# Side-chain substitutions in a minibinder against an insect NAD(P)-binding protein

Target sequence: MENVKRIAIFGATGMTGSCALDVALNFGLKVKLLLRDPARLPAEYHSKVEIIQGNVVNITDVEKTVSEVDGVVIALGTRNNLEPTTEMSTGVDNIIAAVKKTAPAMPVSVCLSSFLFFAPGTVPPVFQHINAEHERMLKSFEASGLNYIAVHPPHIADQPKAEYVTKHGESPGGRIISKHELGEFLVKCLEMKEHYQKRVGLCSKSSLPQCK

Starting binder sequence: NYDNYSPEEYFAIFKRGYYRYFGPIKPEHLQEAEDVYDQWKAGELTDAELKASLDRLMVEYSGGSFQ

Here is the predicted structure of the unmutated complex.
């Protein structure tokens, strides 16, 4: 990372967010986190990051978190809660407002899902409310004028990092991404201007359909 | 629209969503989903219980990885 030196990560205690945190620290980045409950972050990280205790739905907490950063990674999730919510989309609206106020040119990566590439009626019903949240988040970024990277992973697997591929505006065709590959891309894409203001599908290279 | 799905439509969408997301349905996953659907057909589950059971299976198959 040449030009991005300090980042904010939202959702750093989730599966994807914790991988992005590890990647950022391995790159030698300074990291700011917004955490509702700092105890959920493993203790070994507390001396390695700046923690703001707060909630993404509170604009003041978000403003403190994005203050003096060069980039933002958003890996918000609700892991096991699939009930209707606007918490993630409210959080994204707060992040957009804070970035516009502070440094409107800084890159922002956001983890959504490949369900936003699916035709209606092919999204599993249990995911409909979370997918509606992801759609609201995407539309907010598309209207923002920010240098966002809208990342659309397929099924996120707990498997080692290997080679992965990206494609703009659609899935590359594979059905799996490693959580480590996704975490890496969410951080690295902040310096990849070819992805700015794009919807980016990705998958593990090994998951691509093969000729028989 | 989630609220307007019949049990039959919900099961069909479960299978299509699985296929789109994971590819061909694994025989063991198909059997688990068909067992739940057969319980509903036998009157052992309400419509709501069928939908909840299929939802739990889909979440389990995804490993909770939807963000």
């Amino acid at each position: 990372m040449e030009n991005v030196k300090r980042i904010a990560i939202f959702g750093a205690t989730g599966m994807t967010g914790s991988c992005a945190l590890d990647v950022a620290l391995n790159f030698g980045l300074k990291v700011k986190l917004l955490l509702r409950d700092p105890a959920r972050l493993p203790a070994e990280y507390h001396s390695k990051v700046e923690i703001i205790q707060g909630n993404v739905v509170n604009i003041t907490d978000v403003e403190k978190t994005v203050s003096e950063v060069d980039g933002v990674v958003i890996a918000l999730g609700t892991r096991n809660n699939l009930e209707p919510t606007t918490e993630m989309s409210t959080g994204v609206d707060n992040i957009i407002a804070a970035v516009k106020k502070t440094a409107p040119a800084m890159p922002v990566s956001v983890c959504l899902s490949s369900f936003l590439f699916f035709a209606p009626g092919t999204v599993p019903p249990v995911f409909q409310h979370i997918n509606a949240e992801h759609e609201r988040m995407l539309k907010s970024f598309e209207a923002s004028g920010l240098n966002y990277i809208a990342v659309h992973p397929p099924h996120i697997a707990d498997q080692p990092k290997a080679e992965y591929v990206t494609k703009h505006g659609e899935s590359p065709g594979g059905r799996i991404i490693s959580k480590h590959e996704l975490g890496e891309f969410l951080v690295k894409c902040l310096e990849m201007k070819e992805h700015y203001q794009k919807r980016v599908g990705l998958c593990s290279k090994s998951s691509l359909p093969q000729c028989k | 629209n989630y609220d307007n799905y019949s049990p039959e439509e919900y099961f069909a969408i479960f299978k299509r969503g699985y296929y789109r997301y994971f590819g061909p349905i694994k025989p063991e996953h198909l059997q688990e989903a068909e067992d739940v659907y057969d319980q509903w057909k036998a009157g052992e589950l309400t419509d709501a219980e069928l939908k909840a059971s299929l939802d739990r299976l889909m979440v389990e198959y995804s490993g909770g990885s939807f963000q």

The target was an NAD(P)-binding domain-containing protein from Neoptera. Its binding site centred on a largely nonpolar stretch, Pro124, Pro125, Val126 and Phe127, together with Phe115 and Phe118. Target loops added Pro154, His155, Ile156 and Arg175.

The starting design, a 67-residue minibinder, met this surface through helix 1, helix 3 and the loops at both ends. All structures and effects were computed, by comparing predicted interfaces, and none was measured. Each mutant was made from the current lead, initially the starting design, and judged against it.

## Helix 3 and the surrounding aromatic contacts

Carrying Arg20 to Met and Met58 to Glu, the binder was predicted to attach about as firmly as before. In helix 1, Arg20 had rested against target Phe118 and hydrogen-bonded through its backbone to target Arg175, whereas Met20 made no lasting contact. In helix 3, Glu58 kept the methionine's contacts with target Pro124, Val126 and Phe127. The binder shifted, moving its Tyr21 from target His155 to Phe118 and bringing its Phe22 against target Ser114 and Phe115, which may have offset the losses. Neither substitution was kept.

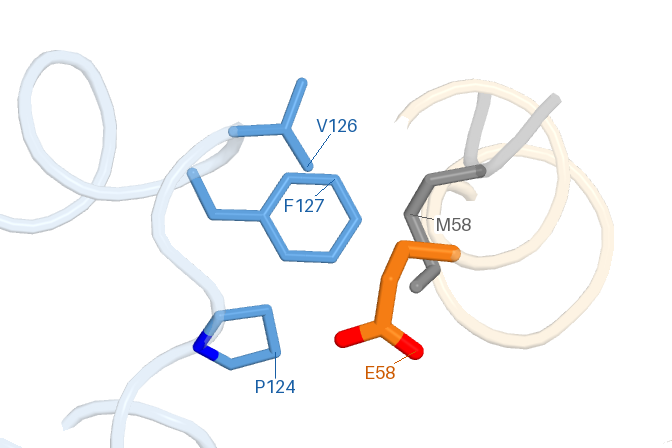
Met58 to Glu, with the old side chain in gray, the new one in orange, and target Pro124, Val126 and Phe127 in blue. Each close-up shows one of several predicted models, with close polar atoms joined by dashes; the text goes by what most predictions agree on, which may be fewer bonds.

Together, Tyr2 to Arg and Ser65 to Thr pushed predicted binding downward. In the terminal loops, Tyr2 had lain against target Pro125 and Gln128, and Ser65 against target Ile156. The mutant could not be placed reliably on the target. Aromatic rings stack well on proline, so loss of the tyrosine was a plausible cause, although neither change was tested alone.

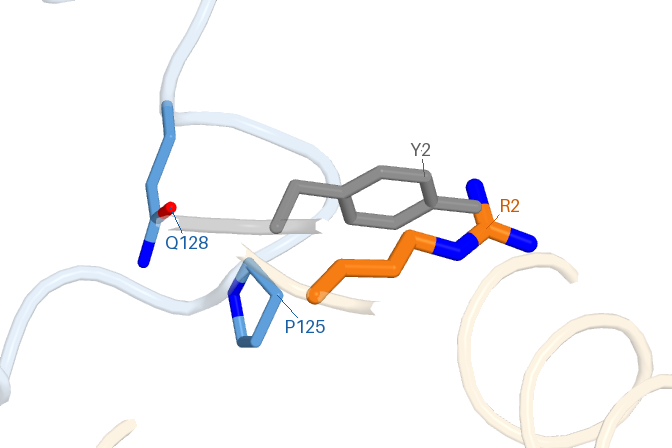
Tyr2 to Arg, shown with target Pro125 and Gln128.

The Asp55 to Ile substitution sharply reduced computed affinity. Asp55, in helix 3, had sat against target Val126, and the mutant gave no dependable binding geometry. Isoleucine would ordinarily suit a valine neighbour, so that contact did not explain the result.

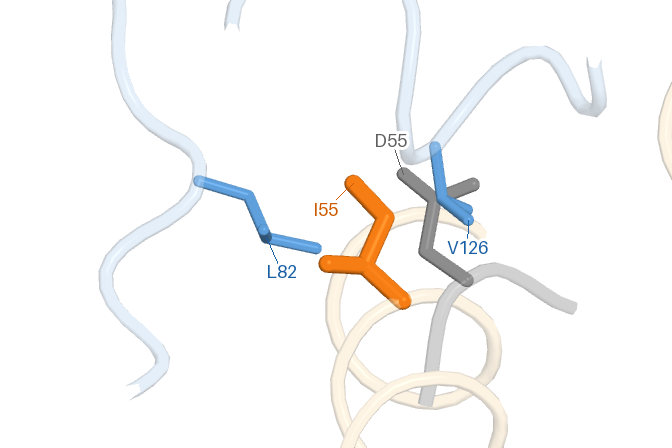
Asp55 to Ile, shown with target Leu82 and Val126.

Once Tyr21 to Glu and Gln67 to Ser were in the sequence, expected affinity was lower. Tyr21 in helix 1 had packed against target Phe115, Pro154 and His155, while the terminal Gln67 had only grazed target residues such as Met15, Leu76 and Ile156. The new arrangement was uncertain. A carboxylate may have been poorly suited to the rings around position 21, but the serine could also have contributed.

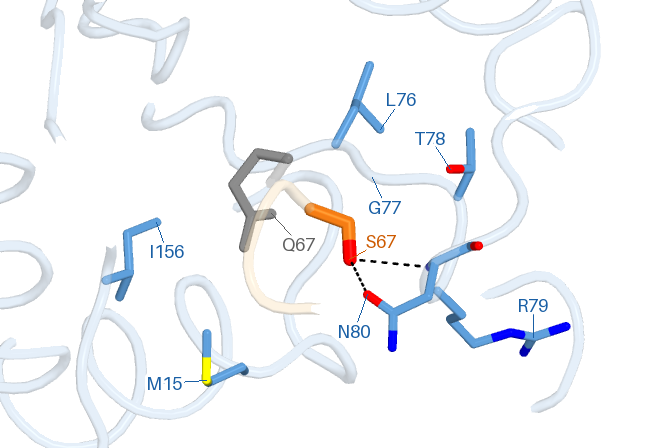
Gln67 to Ser, shown with target residues including Met15, Leu76, Gly77 and Ile156.

Bearing the Met58 to Phe substitution, the binder had essentially unchanged predicted binding strength. The ring covered target Pro124, Val126 and Phe127 as methionine had, and binder Tyr21 gained a hydrogen bond to target His155. This nonpolar patch apparently accepted an aromatic side chain without rewarding it, and Met58 stayed.

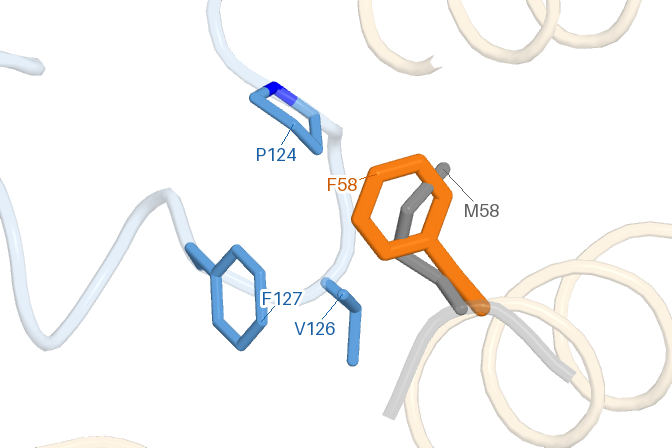
Met58 to Phe, shown with target Pro124, Val126 and Phe127.

Asp55 to Glu was computed to be strongly unfavorable. The original contact with target Val126 gave way to a complex too uncertain to interpret. Glutamate preserved the charge and added only a methylene group, which suggested that negative charge alone was not enough at this position.

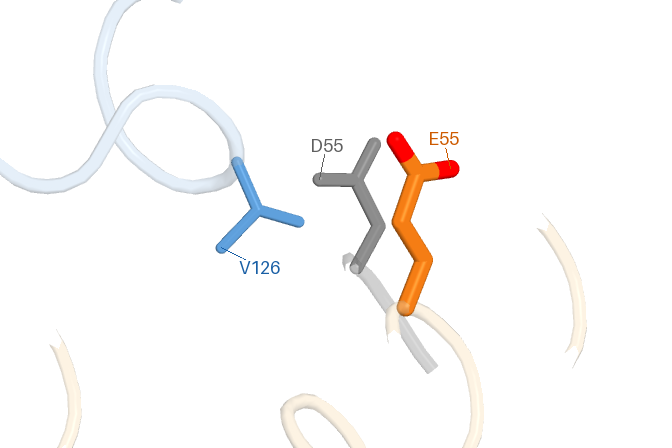
Asp55 to Glu, shown with target Val126.

Carrying Tyr10 to Gln, the binder was expected to attach less firmly. Tyr10 in helix 1 had leaned on target Pro125, and no trustworthy placement emerged for the mutant. A flexible, polar amide was probably a poor replacement for a broad aromatic face against the proline ring.

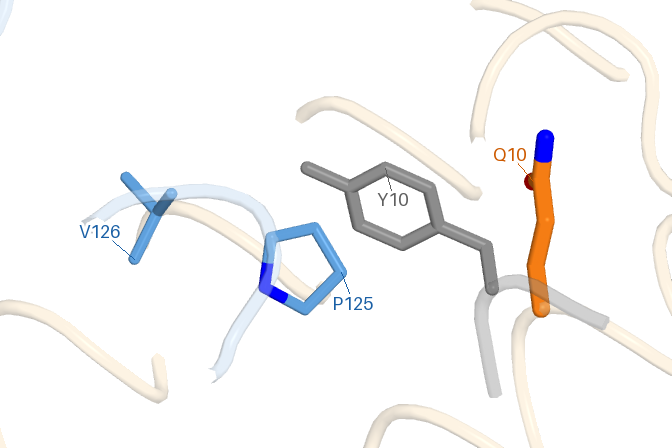
Tyr10 to Gln, shown with target Pro125 and Val126.

Asp55 to Phe drove modelled binding steeply downward. With a large ring replacing the aspartate beside target Val126, the binder again lacked a well-defined position. Branched, aromatic and longer acidic replacements had all fared badly, so the position may have required the compact size or particular polar geometry of aspartate.

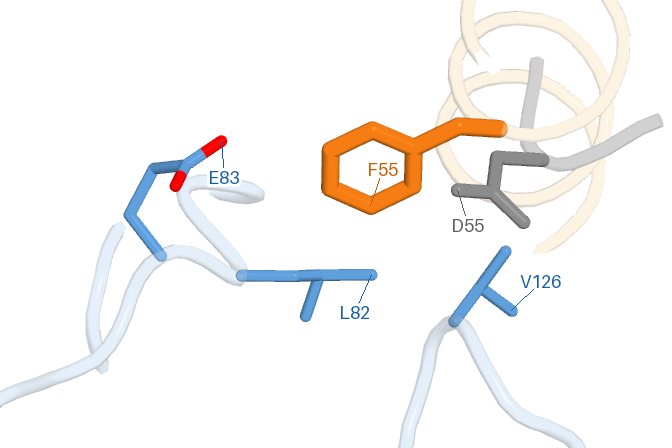
Asp55 to Phe, shown with target Leu82, Glu83 and Val126.

## The surface around target Phe115, His155 and Arg175

The paired Tyr21 to Ile and Gly64 to Tyr substitutions were roughly neutral for predicted affinity. Ile21 kept target Phe115 but exchanged Pro154 and His155 for Phe118 and Pro124, and binder Phe22 also left target His155. In the C-terminal loop, Gly64 had made no stable contact, and Tyr64 only brushed target Asn80. One set of nonpolar contacts seemed to have replaced another, and the pair was not retained.

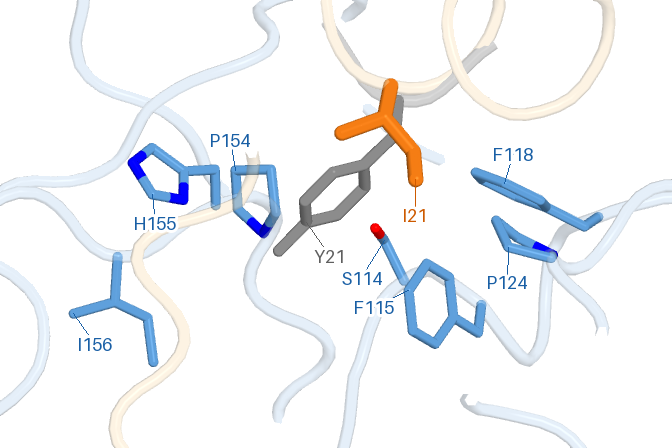
Tyr21 to Ile, shown with target residues including Phe115, Phe118, Pro124, Pro154 and His155.

With Arg16 to Asn and Ser62 to Ile in the sequence, computed affinity was about the same. Position 16 in helix 1 went from no persistent contact to a glancing one with target Thr122. In helix 3, Ser62 had skimmed target Phe127 and His155, whereas Ile62 settled against Phe127. Binder Tyr21 also hydrogen-bonded to target His155. These additions brought no clear benefit, and the current lead stood.

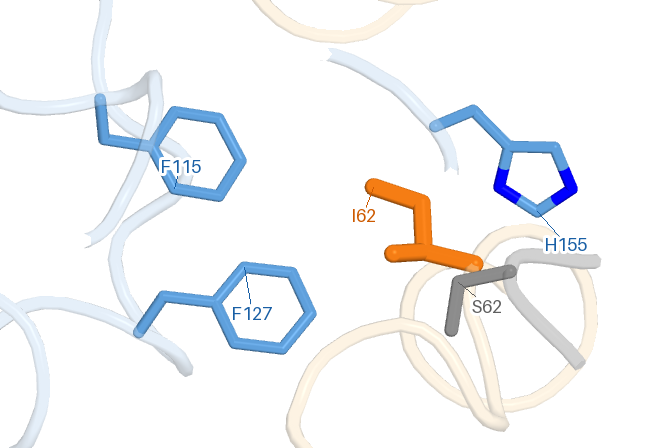
Ser62 to Ile, shown with target Phe115, Phe127 and His155.

Bearing Tyr21 to Gln, the binder was modelled to bind with much the same strength. Gln21 lay against target Phe115 and Phe118, giving up Pro154 and His155, and binder Phe22 lost its His155 contact too. An aromatic ring thus appeared dispensable here in the starting design. Tolerance of this neutral amide also hinted that charge had been the difficulty in the Glu21 mutant. Tyr21 remained.

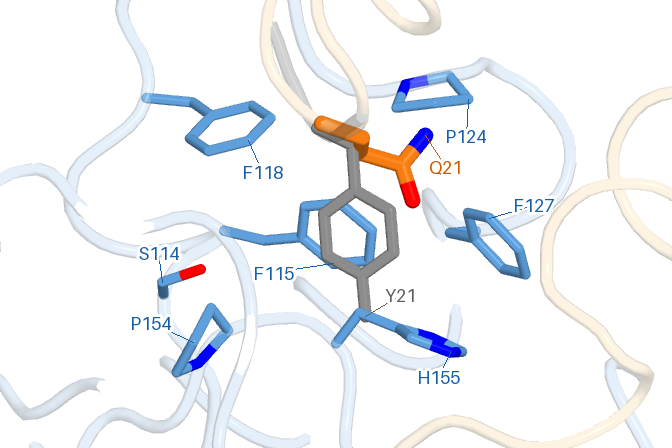
Tyr21 to Gln, shown with target residues including Phe115, Phe118, Pro154 and His155.

Tyr19 to Glu combined with Arg20 to Ala was predicted to be strongly favorable, and this helix 1 mutant became the current lead. Tyr19 had scarcely reached target Arg175, whereas Glu19 hydrogen-bonded to it through the binder backbone. Ala20 preserved both the packing on target Phe118 and the backbone bond to Arg175, so neither needed a long side chain. Binder Tyr21 also gained contact with Phe118. Adding a negative charge and removing a positive one may have suited the nearby target arginine, although neither substitution could be credited separately.

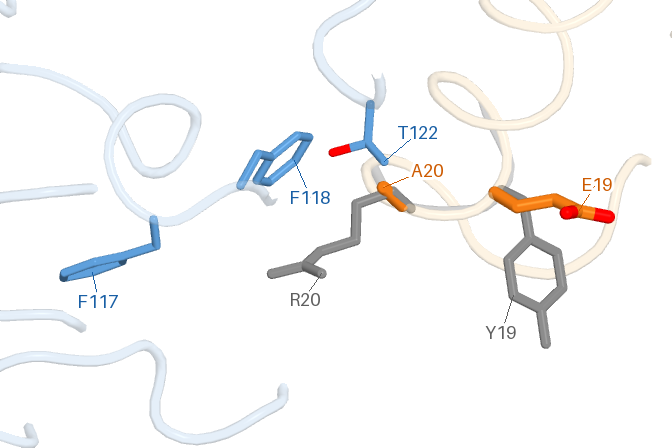
Arg20 to Ala and Tyr19 to Glu, shown with target Phe117, Phe118 and Thr122.

Carrying Phe22 to Leu as well, the binder was computed to attach more firmly, and this mutant took over as the current lead. Phe22 in helix 1 had pressed against target His155, while Leu22 made only slight contact with target Arg175. The gains appeared next door, where binder Tyr21 reached target Pro124 and Phe127 and hydrogen-bonded to His155. The smaller leucine probably gave the tyrosine room to seat more fully.

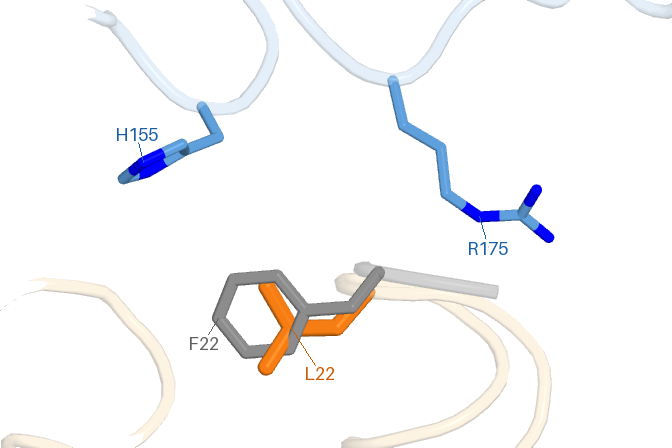
Phe22 to Leu, shown with target His155 and Arg175.

## Helix 1 from target Pro125 to Arg175

Phe14 to Val pushed expected binding downward. Both side chains only grazed target Pro125, but the binder moved. Its Ala20 lost target Phe118, and its Tyr21 lost target Pro124 and Phe127. New contacts from binder Tyr5 to target Pro125 and Gln128, and from binder Ser62 to target Phe127, evidently did not compensate. The bulk of Phe14 may have helped hold helix 1 in position.

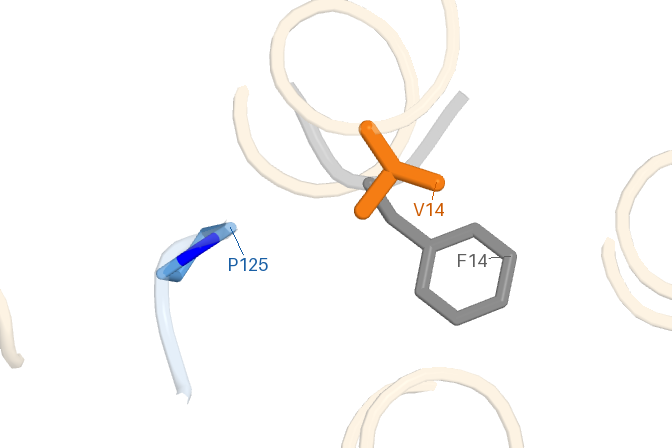
Phe14 to Val, shown with target Pro125.

The Ile13 to Lys substitution was about neutral with respect to modelled affinity and was not carried forward. Lysine maintained the contact with target Pro125, presumably through its aliphatic stem. Nearby, binder Arg16 traded a hydrogen bond to the backbone of target Gly121 for packing against Thr122.

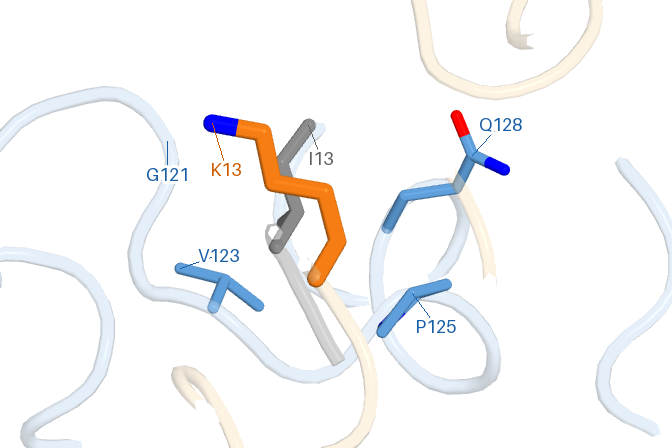
Ile13 to Lys, shown with target Gly121, Val123, Pro125 and Gln128.

Once Leu22 to Tyr was introduced, predicted affinity was far lower. Like leucine, Tyr22 had only marginal contact with target Arg175. Binder Tyr21, however, returned to target Pro154 and lost Pro124, Phe127 and its hydrogen bond to His155. This reversed the contact gains seen with leucine and supported the inference that an aromatic ring at position 22 hindered its neighbour.

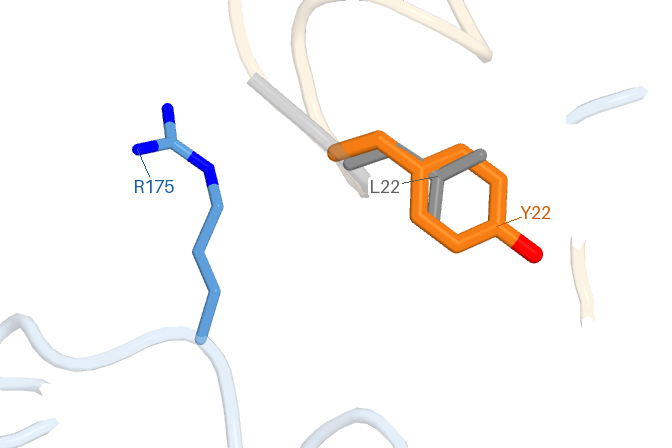
Leu22 to Tyr, shown with target Arg175.

Bearing the Ile13 to Ala substitution, the binder was predicted to bind more strongly, and it became the current lead. Alanine still touched target Pro125. Binder Tyr2 left target His129, packed against Gly121 and hydrogen-bonded to the target backbone at Gly121 and Val123. A methyl group at position 13 may have left space for this approach that neither isoleucine nor lysine allowed.

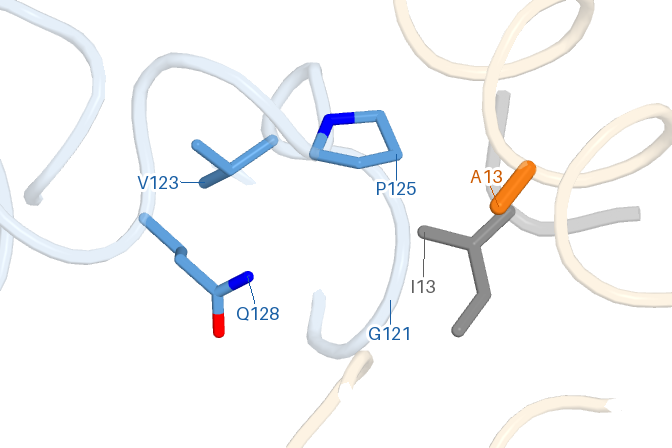
Ile13 to Ala, shown with target Gly121, Val123, Pro125 and Gln128.

Glu19 to Asp had no appreciable effect on computed binding, and Glu19 was retained. The backbone hydrogen bond to target Arg175 persisted. Both residues offered the same backbone and charge, so side-chain length seemed to matter little here.

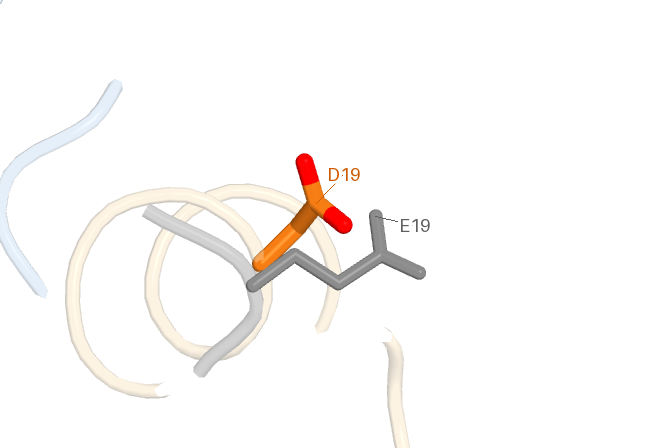
Glu19 to Asp, with no target residue near enough to be drawn.

## The interface as a whole

The highest-ranked design carried Ile13 to Ala, Tyr19 to Glu, Arg20 to Ala and Phe22 to Leu. It was predicted to bind far better than the starting design, and its interface was modelled with confidence.

Final binder sequence: NYDNYSPEEYFAAFKRGYEAYLGPIKPEHLQEAEDVYDQWKAGELTDAELKASLDRLMVEYSGGSFQ

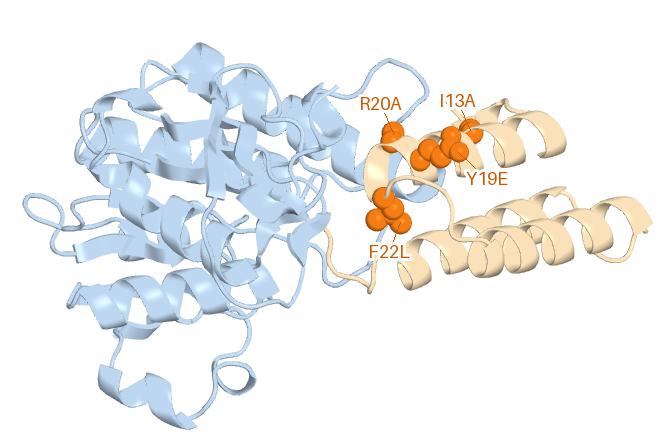
The whole final complex, with the target in pale blue, the binder in pale orange and the side chains that differ from the start as orange spheres.

The predictions favored a binder that enclosed the target's Pro124 to Phe127 stretch. Aromatic Tyr2 and Tyr10 and a small Ala13 covered target Pro125, with Tyr2 also bonding to the adjacent target backbone. From helix 3, Asp55, Met58 and Val59 met target Val126. Position 55 tolerated none of the replacements for aspartate, whereas position 58 was more permissive. In the binder's tail, Phe66 lay against target Phe127, and Gln67 hydrogen-bonded to the backbone of target Leu76.

Toward target Phe118, His155 and Arg175, the preferred combination was an acidic residue at binder position 19, alanine at 20 and leucine at 22. In that setting, Tyr21 could span target Phe115, Phe118, Pro124, Phe127 and His155. The predictions argued against an aromatic residue at 22, against giving up the rings at 10 and 14 and, less certainly, against charge at 2 or 21. Added bulk at 58 or 62 brought no evident gain. Overall, they favored smaller side chains at 13 and 22, which appeared to let the binder's tyrosines fit more closely against the target.